# Antibody recognition of a Bacillales disulfide oxidoreductase

The target was a disulfide oxidoreductase from Bacillales: MSQSHPVIEVFGADIICASCVNAPSSKDTYEWLQAAISRKYPEQPFTIRYIDIEGVIDNERDQDYANRIQEDEFFYPLVLVNDEVVGEGYVQIKPVFTALESAGFVPTEE

The starting antibody Fv, numbered sequentially along each chain: VH: EVQLQESGTELVKPGASVKISCKASGYTFTGVEDHWVKQRPEQGLEWIGYIDMENGDTKYNEKFKVKATLTADQSSSTAYMQLNSLTSEDSAVYFCKRVLKSYGGLEYWGQGTTLTVSS VL: DIELTQSPSSLSASLGGKVTITCKASQDVDEDLGWYQHKPGKGPRLLIHYAIIEQPGIPSRFRGSGSGRDYSFSISNLEGGDIATYYCLQDYSGYTFGGGTKLEIK

This is the structural model for those sequences.
């Protein structure tokens, strides 16, 4: 009960912008983060979700972020760890790892 | 389908200068740096420097700060490295690479430009 | 300036075997360390970034590990296509390659 694991959320779009060629997609970011976190923190559970900002969104919190991205407050892919924004657009891995460690993840020393 | 096309093999005399080019195609996003790397037989790889393709900012390995000058033409997605006062020590293969530093270090490499400095 | 001491300088191993290459930095590089494969006539290829994370499409038999100043790279289930020179690179402060390791498979 006292043991909740971190939640990572990636808000993105499936549609590649017409002027962007060979840019990493929002899904690429989601998949890359899942693999990277699992490699860095083996056997430490986390939840990762992909939210399509153009899709059907069934709660107000996710819809609020999707609207703010569509209104250019944020660039997608937008990445959050436990409700804190850690990256937008070209996401870097170190801010994500820092947020996870602040949430209790411990790097493997082996 | 990102491709980096380097200028071809160069044969030059000591004391001359040469300008090597690196043209990229197949991407249309920002935040890209062009890096240059020297390879000599038995010496391995040495980093020379980079140029930010958008704003022209440069950083050099101190060893190459006088030898090399990096420039860029963003409109043609082409980076250039000029090497001055050539000596036999400059005979090497020179690689360019384009790096998007975010997103896990996404990068693309050219096939190399062979430079031979001979008397 | 950060120095990288890469060991060994050359290796010979059998098909299907495993090799390990080490890279020791002169100071802590905070996992800002990559591993490259370089074959003659081609540009280098990034295999591992951030010390431990395989690039897309790189098989899991290529593995990186380490932290601080001490990093390792291994290749298991060796194939003939693995014949190459391997380099570590730090980009924590400036950019420094290790001296390289030539891998031969007999």
């Amino acid at each position: 009960m006292s043991q909740s694991h971190p939640v990572i959320e990636v808000f993105g779009a499936d549609i590649i912008c017409a002027s962007c060629v060979n840019a990493p997609s929002s899904k690429d970011t989601y998949e890359w983060l899942q693999a990277a976190i699992s490699r860095k923190y083996p056997e430490q559970p986390f939840t990762i979700r992909y939210i399509d900002i153009e899709g059907v969104i069934d709660n107000e919190r996710d819809q609020d972020y999707a609207n703010r991205i569509q209104e250019d407050e944020f660039f997608y892919p937008l990445v959050l760890v436990n409700d804190e924004v850690v990256g937008e657009g070209y996401v870097q891995i170190k801010p994500v790892f820092t947020a996870l460690e602040s949430a209790g993840f411990v790097p493997t020393e082996e | 389908e990102v491709q980096l096309q380097e200028s071809g093999t160069e044969l030059v005399k000591p004391g001359a200068s040469v300008k090597i080019s690196c043209k990229a195609s197949g991407y249309t996003f920002t935040g890209v740096e062009d890096h240059w790397v020297k390879q000599r037989p038995e010496q391995g790889l040495e980093w020379i420097g980079y140029i930010d393709m958008e704003n022209g900012d440069t950083k050099y390995n101190e060893k190459f700060k006088v030898k090399a000058t990096l420039t860029a033409d963003q409109s043609s997605s082409t980076a250039y490295m000029q090497l001055n006062s050539l000596t036999s020590e400059d005979s090497a293969v020179y690689f360019c690479k384009r790096v998007l530093k975010s997103y896990g270090g996404l990068e693309y490499w050219g096939q190399g430009t062979t430079l031979t400095v001979s008397s | 300036d950060i120095e990288l001491t890469q060991s060994p300088s050359s290796l010979s191993a059998s098909l299907g075997g495993k090799v390990t290459i080490t890279c020791k930095a002169s100071q802590d590089v905070d996992e800002d360390l990559g591993w490259y494969q370089h074959k003659p006539g081609k540009g280098p290829r990034l295999l591992i970034h951030y010390a431990i994370i395989e690039q897309p499409g790189i098989p899991s038999r290529f593995r990186g590990s380490g932290s601080g100043r001490d990093y390792s790279f291994s290749i298991s289930n060796l194939e003939g296509g693995d014949i190459a020179t391997y380099y570590c690179l730090q980009d924590y402060s400036g950019y420094t390659f290790g001296g390289g390791t030539k891998l031969e498979i007999k």

All structures were computed, and each reported effect reflects a score for the predicted interface rather than a measurement.

## 1. CDR-H3 and CDR-L2

VH Y103D + VL Y50K greatly underperformed the starting design in silico. VH Y103 had lain against target P24, D28, T29 and W32, and VL Y50 against target I93, K94 and F97. The variant could not be placed reliably. Both mutations exchanged a ring for a charge near a like-charged target residue, plausibly costing packing and adding repulsion.

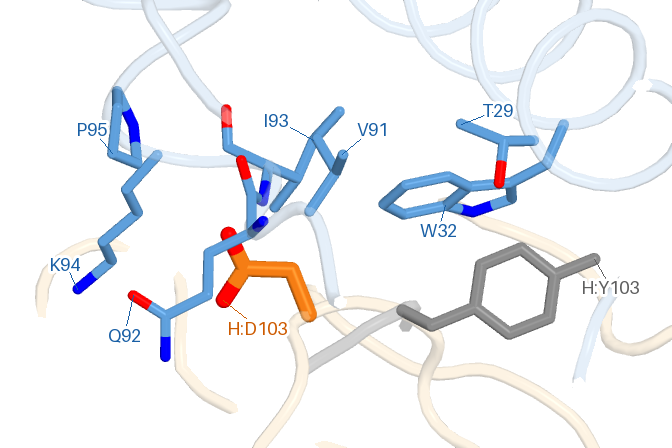
VH Y103D laid onto the earlier pose near target T29, W32 and V91, with the old side chain gray, the new one orange and target residues blue. Each close-up shows one of several predicted models, with close polar atoms joined by dashes; the discussion ignores those that don't recur across predictions.

## 2. CDR-L2

VL Y50F + E54L left predicted affinity about the same and was not adopted. F50 retained the contacts with target I93, K94 and F97 and added K40, suggesting that the hydroxyl was dispensable. L54 gave up a salt bridge to target R39, a loss perhaps offset by new VH hydrogen bonds to target Y90, V91 and Q92.

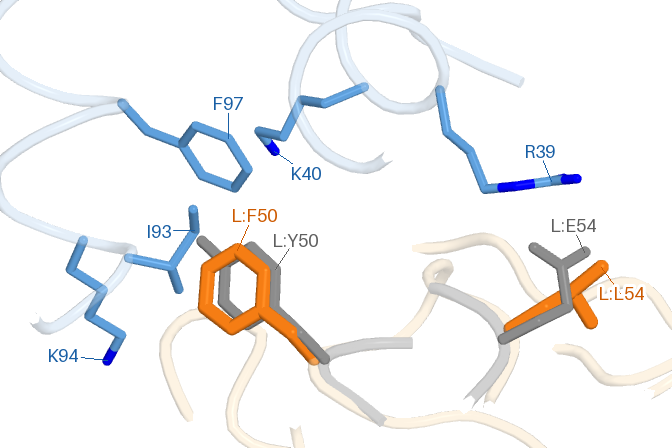
VL Y50F + E54L beside target R39, K40, I93, K94 and F97.

## 3. CDR-H1 and CDR-L1

VH G26L + VL D30L + D32F was far inferior by the score. The VH G26 backbone had hydrogen-bonded to target N22, and both VL aspartates had formed salt bridges with target K94. No dependable complex emerged. Stripping the lysine of both partners was one possible cause, and restricting the flexible glycine position was another.

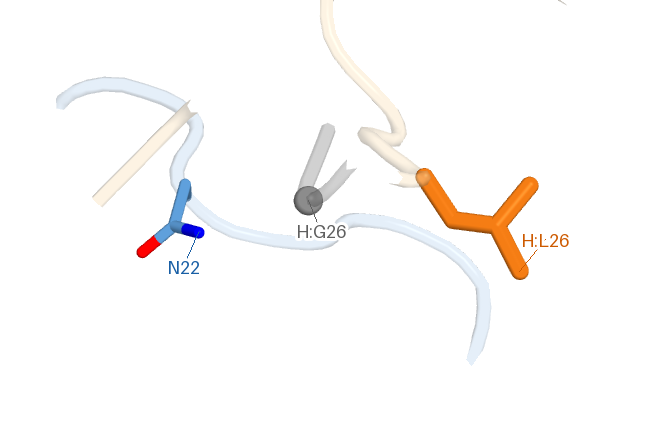
VH G26L laid onto the earlier pose beside target N22.

## 4. CDR-H3

With VH L100Y + G104M, predicted affinity was higher, and this variant became the best design so far. Y100 contacted target P24 and Y90 as leucine had, but offered a flat ring suited to proline and aromatic partners. G104 had only grazed target W32, whereas the flexible, nonpolar methionine reached P24, D28 and W32. VH E54 and K101 also gained hydrogen bonds to target Y90 and Q92, respectively. Either mutation could have supplied the benefit.

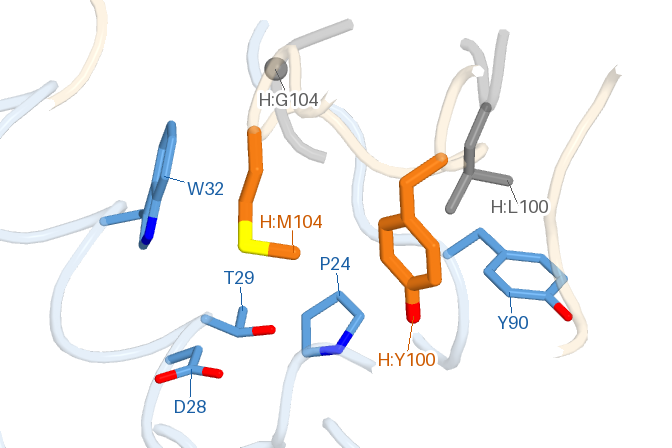
VH L100Y + G104M among target P24, D28, W32 and Y90.

## 5. CDR-H2 and CDR-H3

VH E54I + K101L underperformed the best design so far by a wide margin. Isoleucine could not sustain the hydrogen bond from VH E54 to target Y90. L101 lay against target P24 and Y90 but lacked the backbone bond to Q92, while VH Y100 lost both its partners. The leucine appeared to displace its neighbor rather than add to the interface.

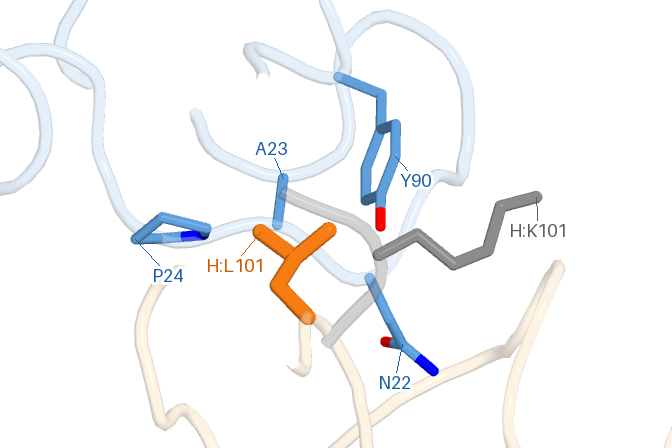
VH K101L near target P24 and Y90.

## 6. CDR-H3, CDR-L1 and CDR-L3

Predicted affinity was lower for VH Y100F + VL D32H + Y92A. VH F100 kept target P24 but traded Y90 for A23. In VL, H32 lost the salt bridge to target K94, and A92 lost a marginal contact with the same lysine. VH Y103 also shed its hydrogen bonds to the target T29 and L33 backbone, so the decline could not be assigned to the missing hydroxyl at VH 100 alone.

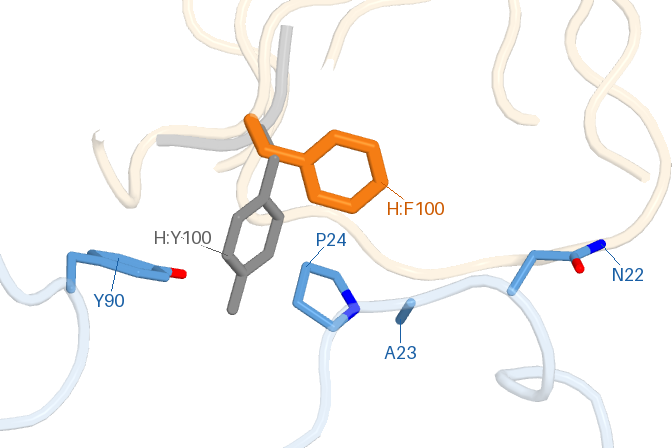
VH Y100F near target A23, P24 and Y90.

## 7. CDR-H1, CDR-L1 and CDR-L2

VH F29Y + VL D30F + I52W proved far inferior by the score. VH F29 had rested against target A23 and P24, VL D30 had held target K94 through a salt bridge and a backbone bond, and VL I52 had met target R39 and K40. The new binding mode was uncertain, leaving crowding by three larger side chains and loss of a charge pair as possible explanations.

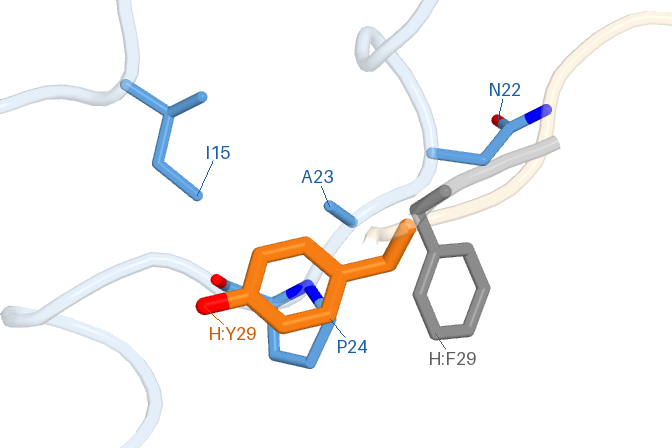
VH F29Y laid onto the earlier pose near target N22, A23 and P24.

## 8. CDR-H1 and CDR-L2

For VH T28Q + VL I52N, predicted affinity was much lower. VH T28 had only skimmed target S19 and C20, while VL I52 had leaned on target R39 and K40. These basic residues have long hydrocarbon stems, which a small polar asparagine would be expected to cover poorly. Without a reliable model of the complex, this explanation remained tentative.

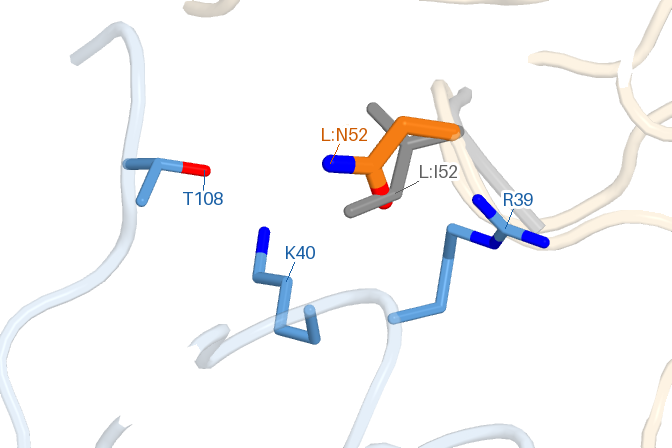
VL I52N near target R39, K40 and T108.

## 9. CDR-H1 and CDR-L2

VH V32Y + VL I52L outperformed the best design so far in silico and replaced it. VH V32 had made no consistent contact, but the longer tyrosine hydrogen-bonded to the target N22 backbone. VL L52 preserved the packing with target R39 and K40 and gained a backbone hydrogen bond to R39, perhaps because leucine branches farther from the main chain. Each site thus added a bond, though their contributions were not separated.

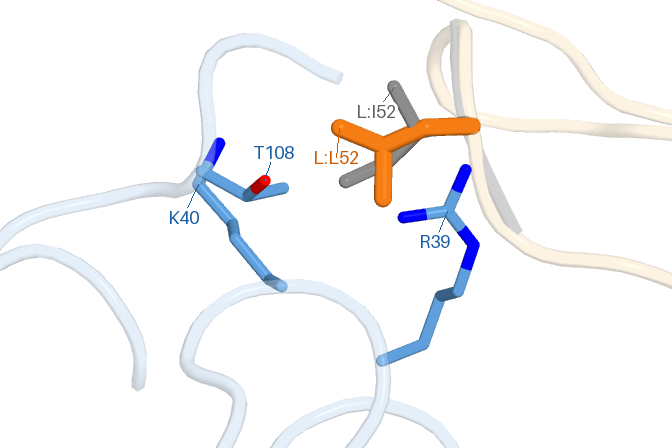
VL I52L near target R39, K40 and T108.

## 10. CDR-H1 and CDR-H3

VH Y32V + Y100I greatly underperformed in silico. Restoring valine removed the bond to target N22, and I100 failed to hold target P24 or Y90. VH E54 and K101 lost Y90 as well. New contacts from VH F29 and T30 evidently did not compensate for two short, branched side chains replacing tyrosines.

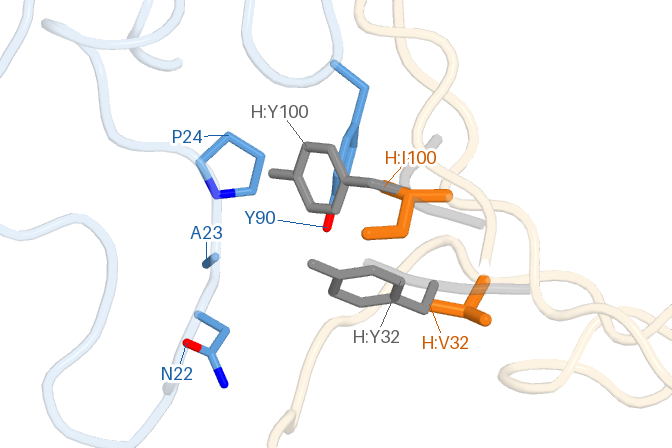
VH Y100I + Y32V near target N22, P24 and Y90.

## 11. CDR-H3, CDR-L1 and CDR-L2

The score placed VH Y100L + VL E31G + L52I far below the best design so far. VH L100 still met target P24 and Y90, but VH E54 and K101 again lost Y90, suggesting that the tyrosine helped position its surroundings. In VL, G31 abolished the salt bridge to target K40, and I52 kept its packing but lost the backbone bond to target R39.

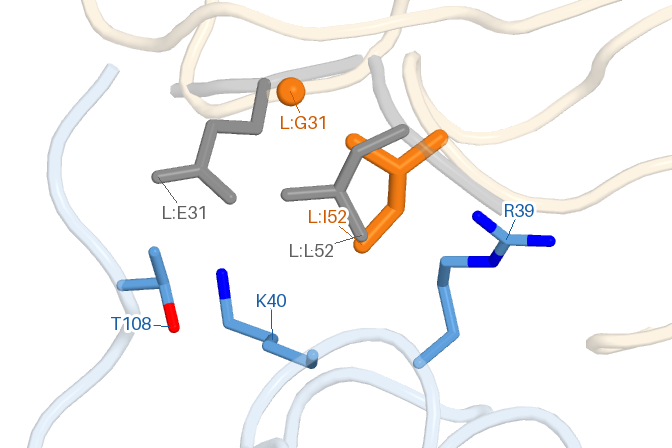
VL L52I + E31G beside target R39 and K40.

## 12. CDR-L1 and CDR-L2

VL E31G + I53G gave much lower predicted affinity. E31 had paired with target K40, and I53 had covered the nonpolar helix residues A36 and F97 of the target. The variant found no convincing orientation. Glycine could replace neither charge nor bulk, and may also have loosened both loops.

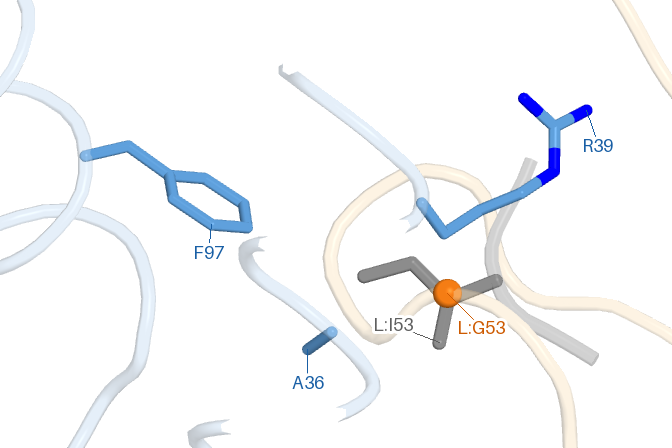
VL I53G laid onto the earlier pose near target A36, R39 and F97.

## 13. CDR-H1 and CDR-L1

VH Y27P + G31P + VL D32Q was markedly inferior by the score. VH P27 only brushed target V21, against which tyrosine had rested, and VL Q32 lost the salt bridge to target K94. VH P31 settled against target Y90, but VH E54, K101 and S102 all lost that residue. Two rigid prolines may have reshaped CDR-H1 at the expense of neighboring loops.

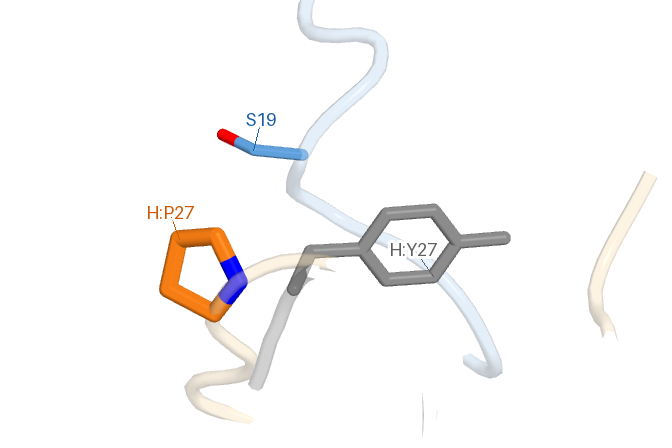
VH Y27P near target S19, with the earlier binder laid onto the new pose.

## 14. CDR-H1, CDR-H3 and CDR-L1

VH Y27L + Y103F + VL D32N performed on a par with the best design so far in silico and was set aside. VH F103 lost tyrosine's hydrogen bonds to target T29 and L33, yet stayed among W32, L33, V91, Q92 and I93 and kept its backbone bond to V91. The ring therefore seemed more important than the hydroxyl. VH L27 made only glancing contacts with target V21 and N22, and VL N32 lost the salt bridge to target K94, without evident net cost.

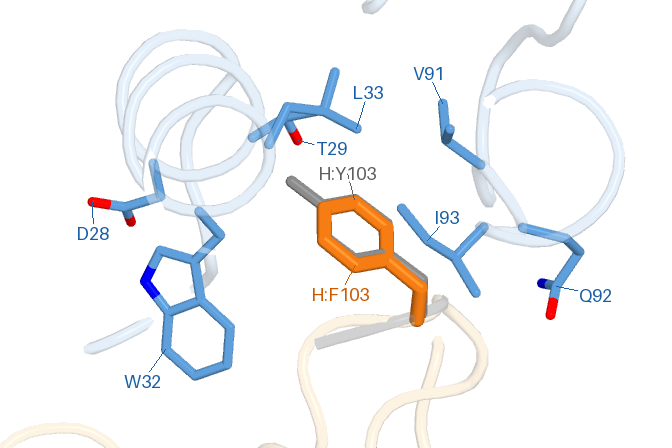
VH Y103F among target T29, W32, L33, V91, Q92 and I93.

## 15. CDR-H3 and CDR-L2

Predicted affinity was far lower with VH L106M + VL Y50W. VH M106 added target W32 to the existing P24 contact, and VL W50 extended from target I93 to K40, K94 and F97. These gains did not explain the outcome. VH Y103 lost its bond to target L33, hinting that the new side chains disturbed the fit nearby.

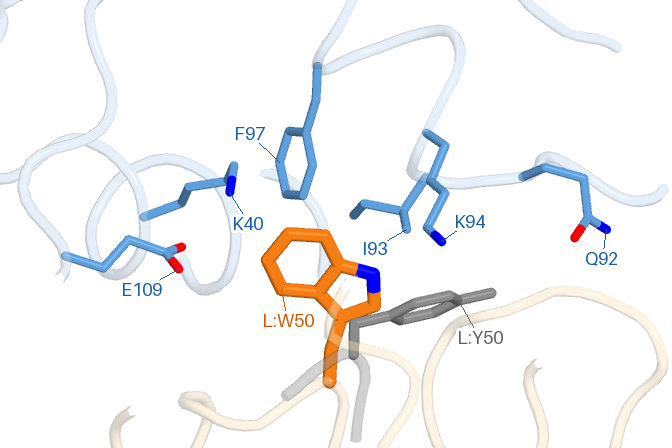
VL Y50W among target K40, I93, K94 and F97.

## 16. CDR-H3

VH K101Y + S102G + Y103F was superior by the score and was carried forward. Y101 kept the contact with target Y90 and the backbone bond to Q92, now presenting one aromatic ring to another. G102 touched target Y90 more lightly than serine had, but may have eased the loop's turn. F103 occupied the same largely nonpolar site as in variant 14. That variant's unchanged outcome pointed toward positions 101 and 102 without isolating either. The bond from VH E54 to target Y90 was lost, so it appeared dispensable here.

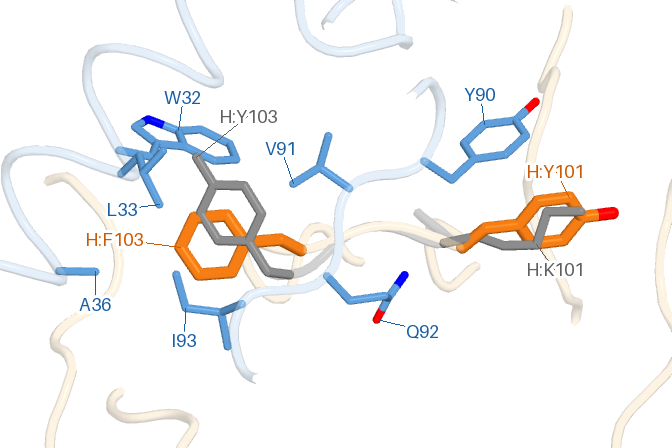
VH Y103F + K101Y among target W32, L33, Y90, V91, Q92 and I93.

## 17. CDR-L1 and CDR-L2

VL D30H + L52F + E54H underperformed severely in silico. H30 kept a backbone bond to target K94 but not the salt bridge, and H54 lost the salt bridge to target R39. F52 reached target F97 while forfeiting the backbone bond to R39. VL E31 also parted from target K40, so the loss of three charge pairs probably outweighed the added packing.

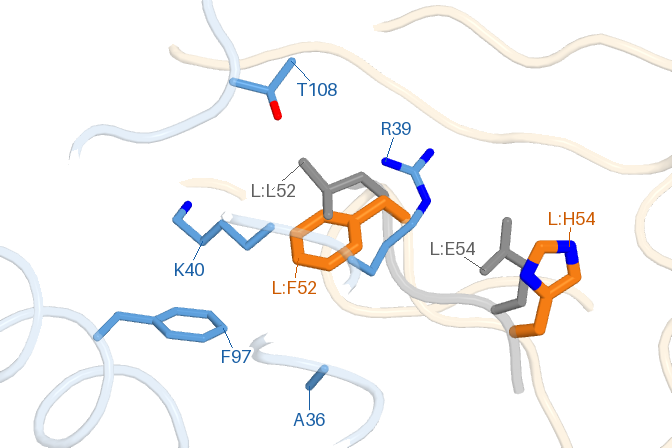
VL L52F + E54H near target R39, K40 and F97.

## 18. CDR-H1 and CDR-L1

VH F29Y + Y32H + VL D30S had much lower predicted affinity than the best design so far. VH Y29 left target N22, and the shorter H32 no longer bonded to that residue's backbone. VL S30 retained a backbone bond to target K94 but could not form the salt bridge, and VH Y101 lost its bond to target Q92. The variant thus appeared to loosen at several sites together.

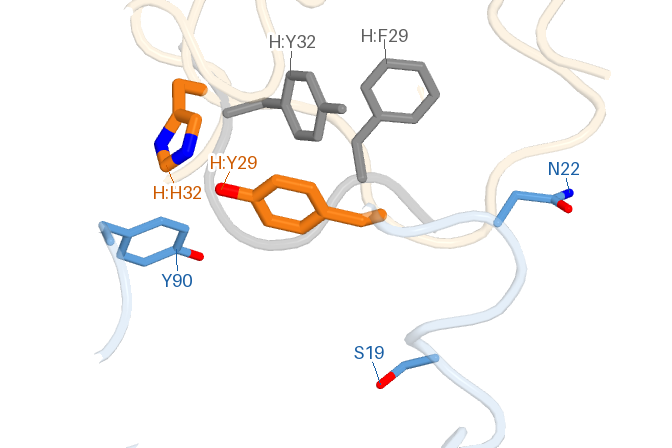
VH F29Y + Y32H near target S19, N22 and Y90.

## What the predictions favor

Variant 16 was the best design overall, with a confidently modelled interface and far higher predicted affinity than the start. It carried VH V32Y + L100Y + K101Y + S102G + Y103F + G104M and VL I52L.

The final sequence: VH: EVQLQESGTELVKPGASVKISCKASGYTFTGYEDHWVKQRPEQGLEWIGYIDMENGDTKYNEKFKVKATLTADQSSSTAYMQLNSLTSEDSAVYFCKRVYYGFMGLEYWGQGTTLTVSS VL: DIELTQSPSSLSASLGGKVTITCKASQDVDEDLGWYQHKPGKGPRLLIHYALIEQPGIPSRFRGSGSGRDYSFSISNLEGGDIATYYCLQDYSGYTFGGGTKLEIK

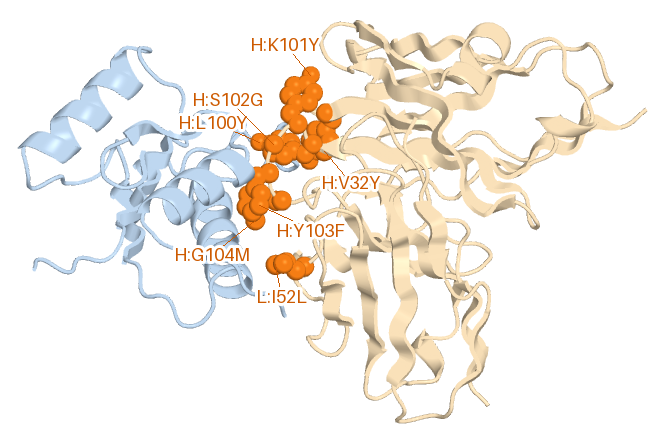
The final complex, with the target pale blue, the binder pale orange and side chains differing from the start shown as orange spheres.

The predictions favored an aromatic CDR-H3: tyrosines at VH 100 and 101 against target P24 and Y90, and phenylalanine or tyrosine at VH 103 among target W32, L33, V91 and I93. Glycine at VH 102, methionine at VH 104 beside target W32, and backbone bonds to target V91 and Q92 accompanied this arrangement. At target N22, the favored design paired VH F29 with a tyrosine at VH 32 long enough to reach the target backbone.

In VL, the predictions favored acidic residues at 30 and 31 facing target K94 and K40, leucine at 52 along target R39 and K40, tyrosine or phenylalanine at 50 against target I93, and isoleucine at 53 against target A36. The salt bridges from VL D32 and E54 could each be lost without net cost in one variant.

Because mutations always came in groups, the warnings apply to combinations. The predictions disfavored those that stripped several acids from VL, put charges in place of the rings at VH 103 and VL 50, replaced VH Y100 or Y32, introduced prolines into CDR-H1, or enlarged VL 50 or 52, even when the larger ring reached more of the target.